# A minibinder along the strands of an autotransporter

A phenylalanine sat in a loop near the start of the target chain, one of only two aromatic residues in a site otherwise built from small, polar and aliphatic ones. That target was an autotransporter outer membrane beta-barrel domain-containing protein from Enterobacterales, or possibly one domain of it. Every structure and binding effect here was computed, and none was measured.

The target: GTNEFGTLVATNSVLNNGTIIAANGTVTDPVQTTTFNNVGTFTHAGVLTMANGRAGDITVINGDYVGKDGSLWLDTVLDDDSATTDKLVINGNTSGNTRVRGDNLGGTGAQTLNGIELIQVNGLSDGEFVKSGRIVAGAYDYSLVRGVGSNTTNWYLTSGLSPLDP

The starting minibinder, 63 residues long: KIGIIDKDGNSLIIKDDGSPDPEYSNMPPKDEKTDDDSYYEITDDNTLILYDSDDKELFSAKK

In silico complex, binder last:
Amino acid sequence: GTNEFGTLVATNSVLNNGTIIAANGTVTDPVQTTTFNNVGTFTHAGVLTMANGRAGDITVINGDYVGKDGSLWLDTVLDDDSATTDKLVINGNTSGNTRVRGDNLGGTGAQTLNGIELIQVNGLSDGEFVKSGRIVAGAYDYSLVRGVGSNTTNWYLTSGLSPLDP
Amino acid sequence: KIGIIDKDGNSLIIKDDGSPDPEYSNMPPKDEKTDDDSYYEITDDNTLILYDSDDKELFSAKK
Repeated sequence: GTNEFGTLVATNSVLNNGTIIAANGTVTDPVQTTTFNNVGTFTHAGVLTMANGRAGDITVINGDYVGKDGSLWLDTVLDDDSATTDKLVINGNTSGNTRVRGDNLGGTGAQTLNGIELIQVNGLSDGEFVKSGRIVAGAYDYSLVRGVGSNTTNWYLTSGLSPLDP
Repeated sequence: KIGIIDKDGNSLIIKDDGSPDPEYSNMPPKDEKTDDDSYYEITDDNTLILYDSDDKELFSAKK
């Protein structure tokens, strides 16, 4: 049968210096939500990956998140604001630094308005998320930036025309 | 379940209750490891800890 990733229940802390596979399966398997419950602090110095050839997977951290220069790997079908994407949801405060690798699953790219939400932070958003490399689809180059207005705690891919595309 | 992978591609699959799943894992417990293995232990206070072959902590989850 299909392997199922789901919920890990912790009571106080999670420390990751390795690679966590947060979603399993292939493009034909249903998307998964993986939840770290009752985490006091999730300290991330390794890799957290949902990149499996399928966009739409969600990882939820119910606790505080501390980036210790770890990396987050996400699949996105790059398009406008409606793009299908893997997503990290942090129900707590963020701090520290995290690198983000965004992989394009055949998206053709489009101009965004508000952006494609990759990271939702539902507490204080002192942590920084910085893309590690170019994220490109068609004529569009995507940046990882905070949202605007009521969305300033969250992180979005926003597109612009590539300066090298005549 | 979640999977933890070391730098060499060896894995430990962790069940929802925080215990290792030996059917899908190729990291041995501490008392069965060789010098080249990543490995795991479960402490007296029910904390799962994974180590690489240099004895550096890869992952921990405290129940």

The binder's first strand formed backbone hydrogen bonds with target Thr19 and Ile21, with its Ile2 against target Phe36. Its fifth strand ran along target Thr11 to Gly18, laying binder Phe59 against target Val14, Asn16 and Ile20. Each candidate carried binder substitutions made on the current lead, initially this design.

## 1. Leu58 to Val, Lys63 to Ala

In this binder, Leu58 to Val with Lys63 to Ala left predicted binding about the same. The shorter valine stopped resting on target Gly18 but kept the backbone bonds to Asn17 and Gly18. Alanine moved a backbone bond from target Thr11 to Asn12. Neither original side chain seemed essential, and the starting design remained the lead.

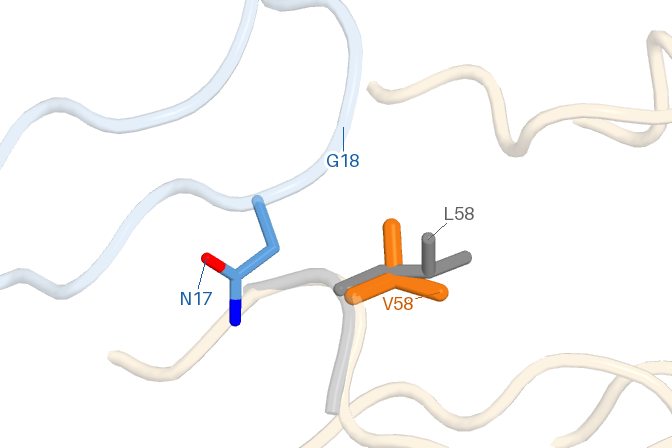
Leu58 to Val beside target Asn17 and Gly18, with the old side chain gray, the new one orange and target residues blue. Only one of the repeated predictions is pictured each time, with dashes for its possible hydrogen bonds; the description keeps to bonds found in a majority of the models.

## 2. Gly3 to Ser, Ile5 to Arg, Phe59 to Glu, Ser60 to Val

Scoring Gly3 to Ser, Ile5 to Arg, Phe59 to Glu and Ser60 to Val suggested poorer predicted binding. The candidate could not be placed reliably and was dropped. Binder Ile5 had covered target Ile21, and binder Phe59 had met Val14 and Ile20. Charges probably suited those greasy surfaces badly, although no single substitution could be blamed.

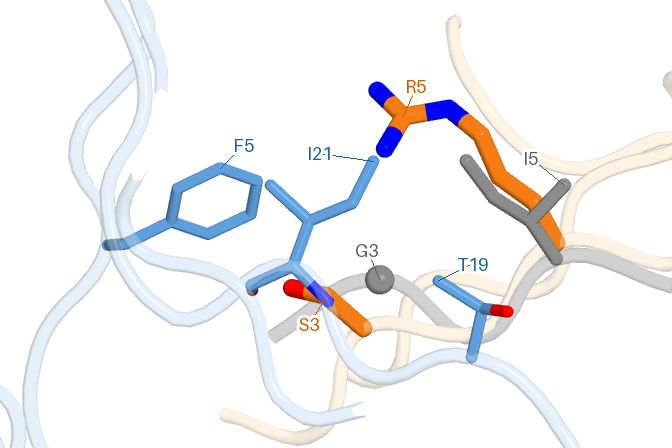
Ile5 to Arg and Gly3 to Ser, laid onto the earlier pose near target Phe5, Thr19 and Ile21.

## 3. Gly3 to Pro, Ile5 to Val

With Gly3 to Pro and Ile5 to Val, the modelled association seemed to improve greatly. Proline kept glycine's backbone bond to target Ile21 and added a ring against that side chain. Valine preserved isoleucine's contacts with target Thr19 and Ile21, while binder Ile2 gained packing against target Gly6, Thr7 and Leu8. A stiffer strand may have seated better, but the credit belonged to the pair, which became the current lead.

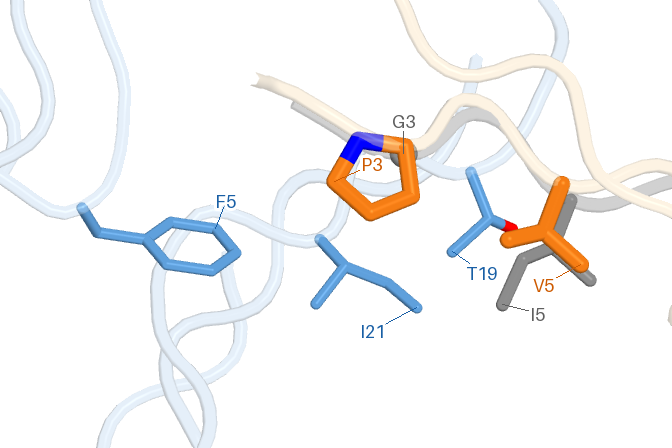
Gly3 to Pro and Ile5 to Val with target Phe5, Thr19 and Ile21.

## 4. Pro3 to Glu, Lys63 to Ile

The predicted affinity conferred by Pro3 to Glu and Lys63 to Ile roughly equalled that of the current lead, which stayed. Glutamate still bonded to and leaned against target Ile21, presumably using its methylene groups in place of the ring. Isoleucine only grazed target Thr11. Binder Ile2 lost target Thr7, and binder Lys62 its backbone bond to Asn12, at little apparent cost.

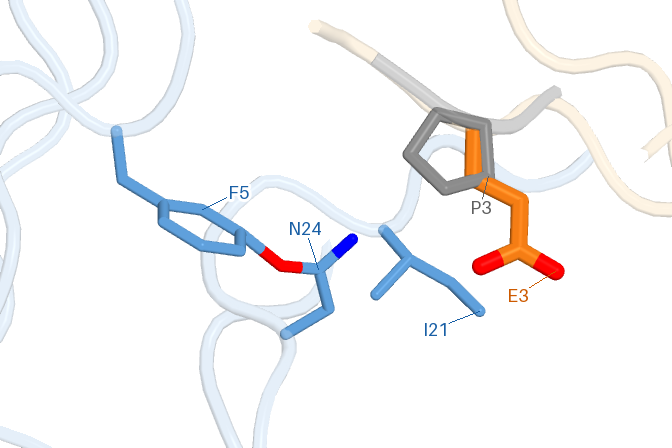
Pro3 to Glu with target Phe5, Ile21 and Asn24.

## 5. Lys15 to Glu, Leu58 to Val, Phe59 to Leu, Lys63 to Arg

Lys15 to Glu, Leu58 to Val, Phe59 to Leu and Lys63 to Arg were predicted to make the binder far less potent. No dependable pose emerged, and the lead stood. Valine at 58 and changes at 63 had been tolerated before, and binder Lys15 had only brushed target Thr7. Suspicion therefore fell on position 59, where leucine may not have covered target Leu8, Val14 and Ile20 as the aromatic ring had.

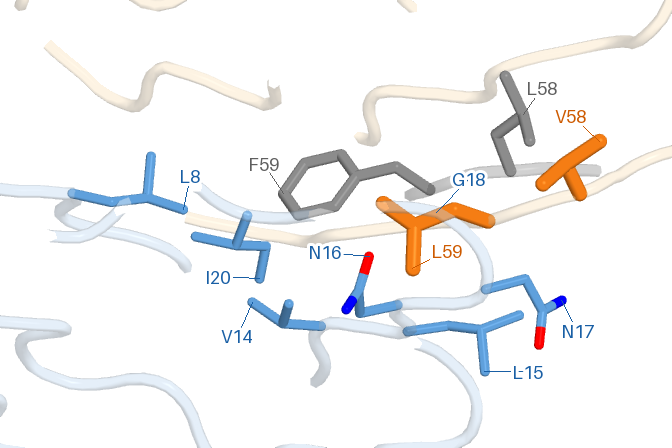
Phe59 to Leu and Leu58 to Val, laid onto the earlier pose near target Leu8, Val14 to Gly18, and Ile20.

## 6. Pro3 to Ser, Asp17 to Ser

In this binder, Pro3 to Ser with Asp17 to Ser reduced predicted binding and was set aside. Serine at 3 kept the contacts with target Ile21, while position 17 lost a faint touch on target Val9. Binder Ile2 came away from target Gly6 and Leu8, and binder Lys63 lost its bond to Thr11. A looser first strand was one plausible reading.

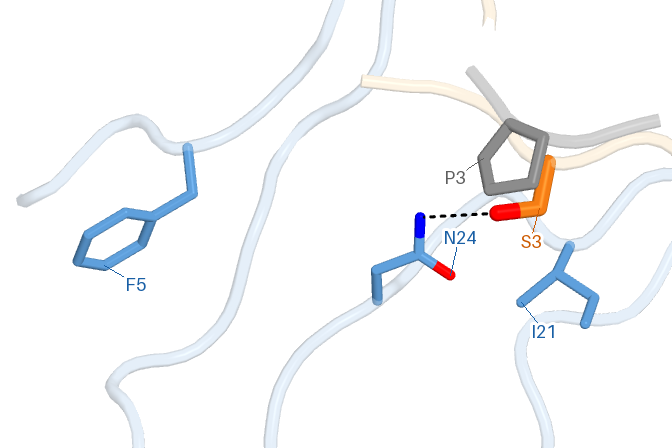
Pro3 to Ser with target Phe5, Ile21 and Asn24.

## 7. Met27 to Ile, Lys62 to Glu

Scoring Met27 to Ile and Lys62 to Glu suggested better predicted binding, and both entered the lead. Position 27 had no lasting target contact in either form. Glutamate kept lysine's backbone bonds to target Asn12 and Ser13, adding packing against Asn12 and a hydrogen bond to Ser13. A carboxylate is a natural partner for a serine hydroxyl, though its contribution was not isolated.

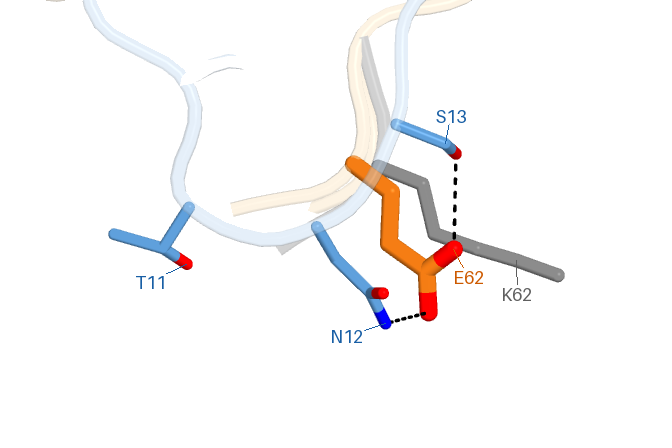
Lys62 to Glu with target Thr11, Asn12 and Ser13.

## 8. Asp16 to Ser, Leu58 to His, Phe59 to Ile, Glu62 to Ser

With Asp16 to Ser, Leu58 to His, Phe59 to Ile and Glu62 to Ser, the modelled association seemed to deteriorate sharply. The binder took a different pose, in which position 16 traded its backbone bond with target Val9 for bonds to Thr33. Positions 58 and 62 left the target, and isoleucine at 59 merely skimmed Thr19. The fifth strand's pairing had apparently come undone, and the candidate was discarded.

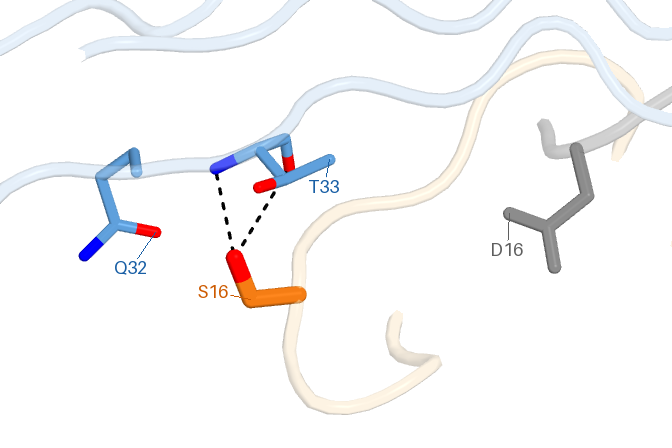
Asp16 to Ser near target Gln32 and Thr33, with the old binder laid onto the new pose.

## 9. Ile4 to Phe, Glu62 to Ala

The predicted affinity conferred by Ile4 to Phe and Glu62 to Ala trailed far behind that of the current lead, so neither was kept. Alanine retained the backbone bonds but lost the packing with target Asn12 and the extra bond to Ser13. Phenylalanine still met target Ile20, while binder Phe59 lost target Asn16. The larger ring may have crowded the region the two binder strands shared.

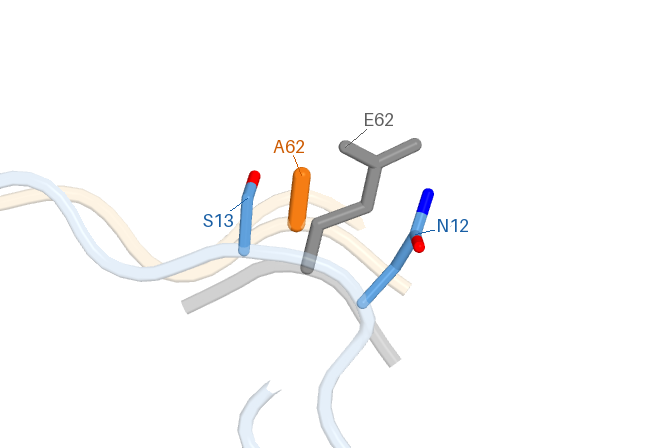
Glu62 to Ala with target Asn12 and Ser13.

## 10. Pro3 to Arg, Val5 to Ser

Pro3 to Arg and Val5 to Ser were predicted to render the binder less potent, leaving the lead unchanged. Arginine held on to target Ile21 but lacked the contact proline now made with target Phe5, and binder Lys1 lost its backbone bond to that residue. Serine kept the bond to target Thr19 but no longer covered Ile21. Less hydrophobic contact probably contributed.

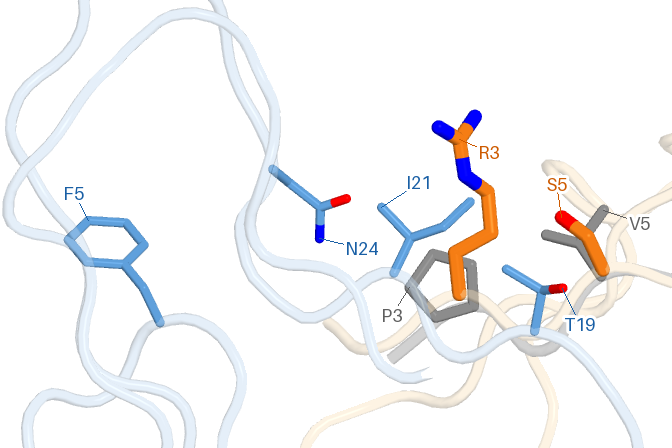
Pro3 to Arg and Val5 to Ser with target Phe5, Thr19, Ile21 and Asn24.

## 11. Pro3 to Glu, Glu62 to Lys

In this binder, Pro3 to Glu with Glu62 to Lys greatly reduced predicted binding and was not retained. Position 3 lost target Phe5, and binder Ile2 lost target Gly6. Lysine kept only the backbone bonds to target Asn12 and Ser13. Glu3 and Lys62 had coexisted without apparent harm in candidate 4, so these contacts did not fully explain so large a drop.

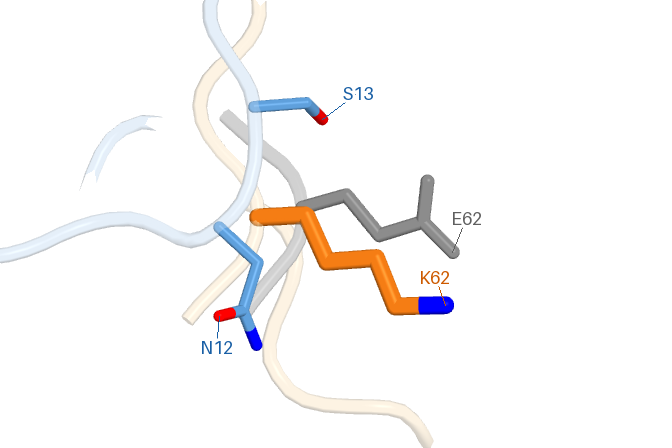
Glu62 to Lys with target Asn12 and Ser13.

## 12. Lys56 to Thr, Glu62 to Lys

Scoring Lys56 to Thr and Glu62 to Lys suggested essentially unchanged predicted binding, and the lead stayed. Position 56 only brushed target Asn17, before and after. Lysine gave up the extra bond to target Ser13 but this time still leaned against Asn12. That bond thus looked dispensable, and the reach of a long side chain may have mattered more than its charge.

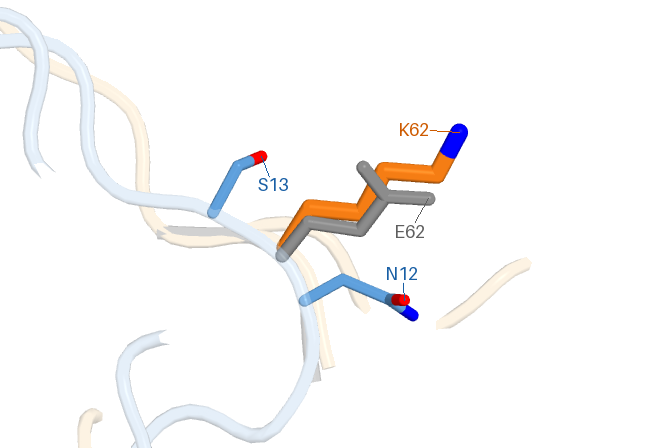
Glu62 to Lys beside target Asn12 and Ser13.

## 13. Pro3 to Ala, Asp16 to Trp, Ser60 to Gln, Lys63 to Met

With Pro3 to Ala, Asp16 to Trp, Ser60 to Gln and Lys63 to Met, the modelled association seemed to weaken greatly. Alanine lost the packing with target Phe5 and Ile21, and binder Lys1 and Ile2 shed contacts along target Phe5 to Thr7. Bulky tryptophan exchanged the backbone bond to target Val9 for glancing contacts. Glutamine kept the bond to target Leu15, while methionine lost the one to Thr11. The losses could not be apportioned, and nothing was carried forward.

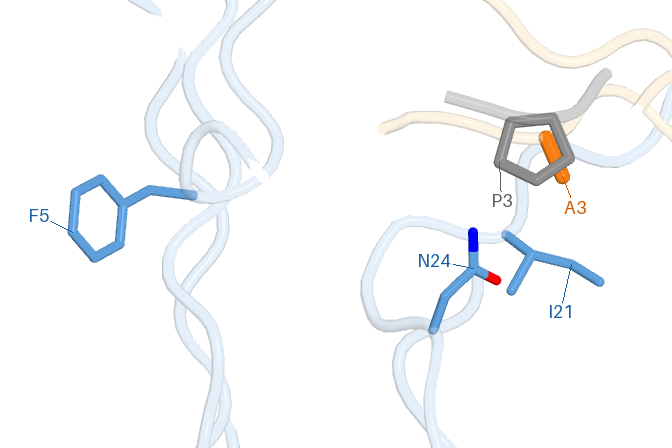
Pro3 to Ala with target Phe5, Ile21 and Asn24.

## 14. Ile4 to Val, Asn26 to Ser, Ile42 to Val, Lys63 to Gln

The predicted affinity conferred by Ile4 to Val, Asn26 to Ser, Ile42 to Val and Lys63 to Gln exceeded that of the current lead, and all four were adopted. Valine at 4 touched target Ile20 more lightly, glutamine gave up the bond to target Thr11, and positions 26 and 42 made no stable target contact. Binder Asp16 gained packing against target Thr7. Subtle reseating was possible, but the contacts offered no clear explanation.

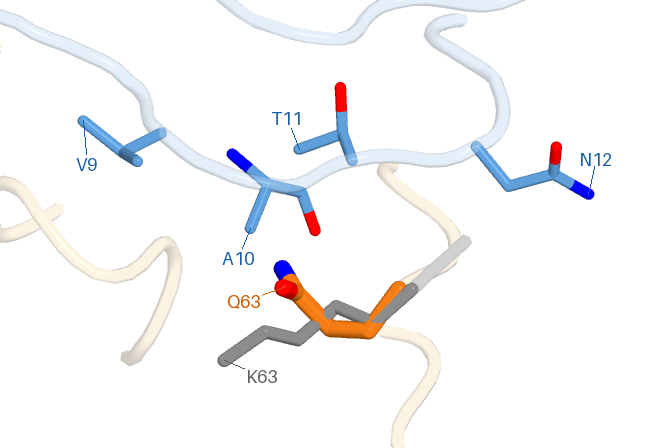
Lys63 to Gln with target Val9, Ala10, Thr11 and Asn12.

## 15. Lys1 to Arg, Ile2 to Thr, Pro3 to Glu, Ser60 to Leu

Lys1 to Arg, Ile2 to Thr, Pro3 to Glu and Ser60 to Leu were predicted to render the binder far less potent, and were dropped. Isoleucine had reached target Gly6, Leu8, Thr34 and Phe36, whereas the smaller, polar threonine met only Leu8, a likely source of the loss. Glutamate traded target Phe5 for a hydrogen bond to Asn24, and arginine remained peripheral. Leucine kept the backbone bond to target Leu15, but binder Glu57 stopped resting against that residue, while binder Asp16 gained target Gly6.

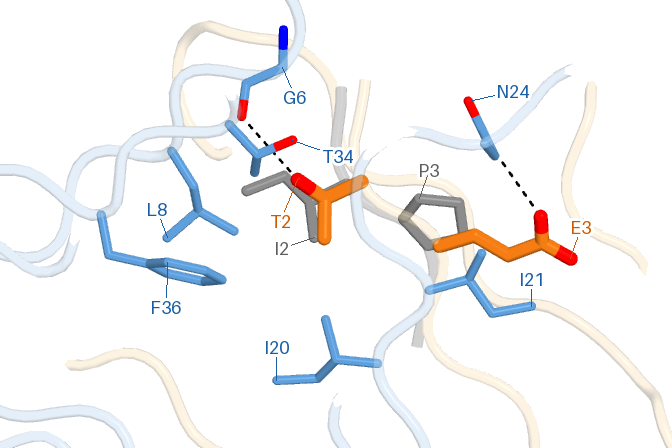
Ile2 to Thr and Pro3 to Glu with target Gly6, Leu8, Ile20, Ile21, Asn24, Thr34 and Phe36.

## 16. Ile14 to Trp, Asp17 to Arg

In this binder, Ile14 to Trp with Asp17 to Arg sharply reduced predicted binding, and the lead stood. The original residues had only grazed target Leu8 and Val9, respectively, yet the candidate found no trustworthy pose. The larger side chains may have obstructed the interface or disturbed the binder's fold.

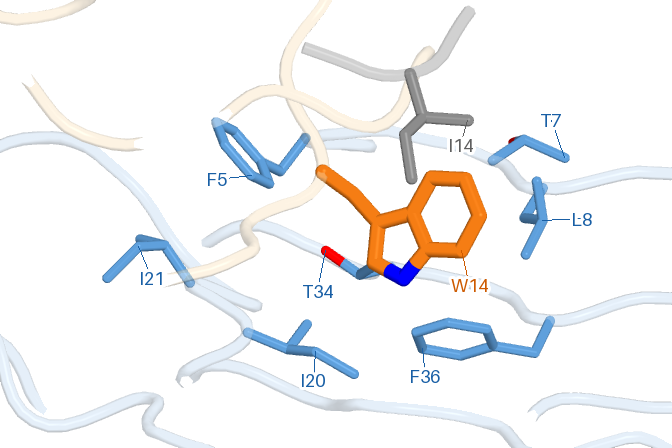
Ile14 to Trp, laid onto the earlier pose near target Phe5, Thr7, Leu8, Ile20, Ile21, Thr34 and Phe36.

## What the predictions favored

Candidate 14 was the best overall, with a confidently modelled interface and far better predicted binding than the start. It combined the substitutions of candidates 3, 7 and 14.

Its sequence: KIPVVDKDGNSLIIKDDGSPDPEYSSIPPKDEKTDDDSYYEVTDDNTLILYDSDDKELFSAEQ

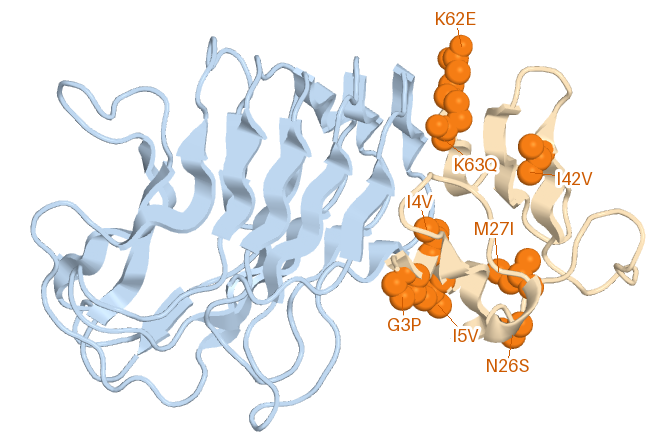
The final complex, with the target pale blue, the binder pale orange and side chains that differ from the start as orange spheres.

The predictions favored backbone pairing along two stretches of the target: binder positions 3 and 5 with Ile21 and Thr19, and binder positions 58, 60 and 62 with Asn12 to Gly18. Binder Asp16 added a backbone bond to target Val9.

Among binder side chains, they favored isoleucine at 2 against target Leu8 and Phe36, proline at 3 against Phe5 and Ile21, a branched hydrophobe at 5 over Ile21, and phenylalanine at 59 against Val14 and Ile20. Position 62 suited a long side chain beside target Asn12, while 63 accepted varied chemistry.

They disfavored polar residues at binder positions 2 and 5, any tested replacement of Phe59, short side chains at 62, and large aromatics at 4, 14 and 16. Since every candidate combined substitutions, each of these preferences remained an inference.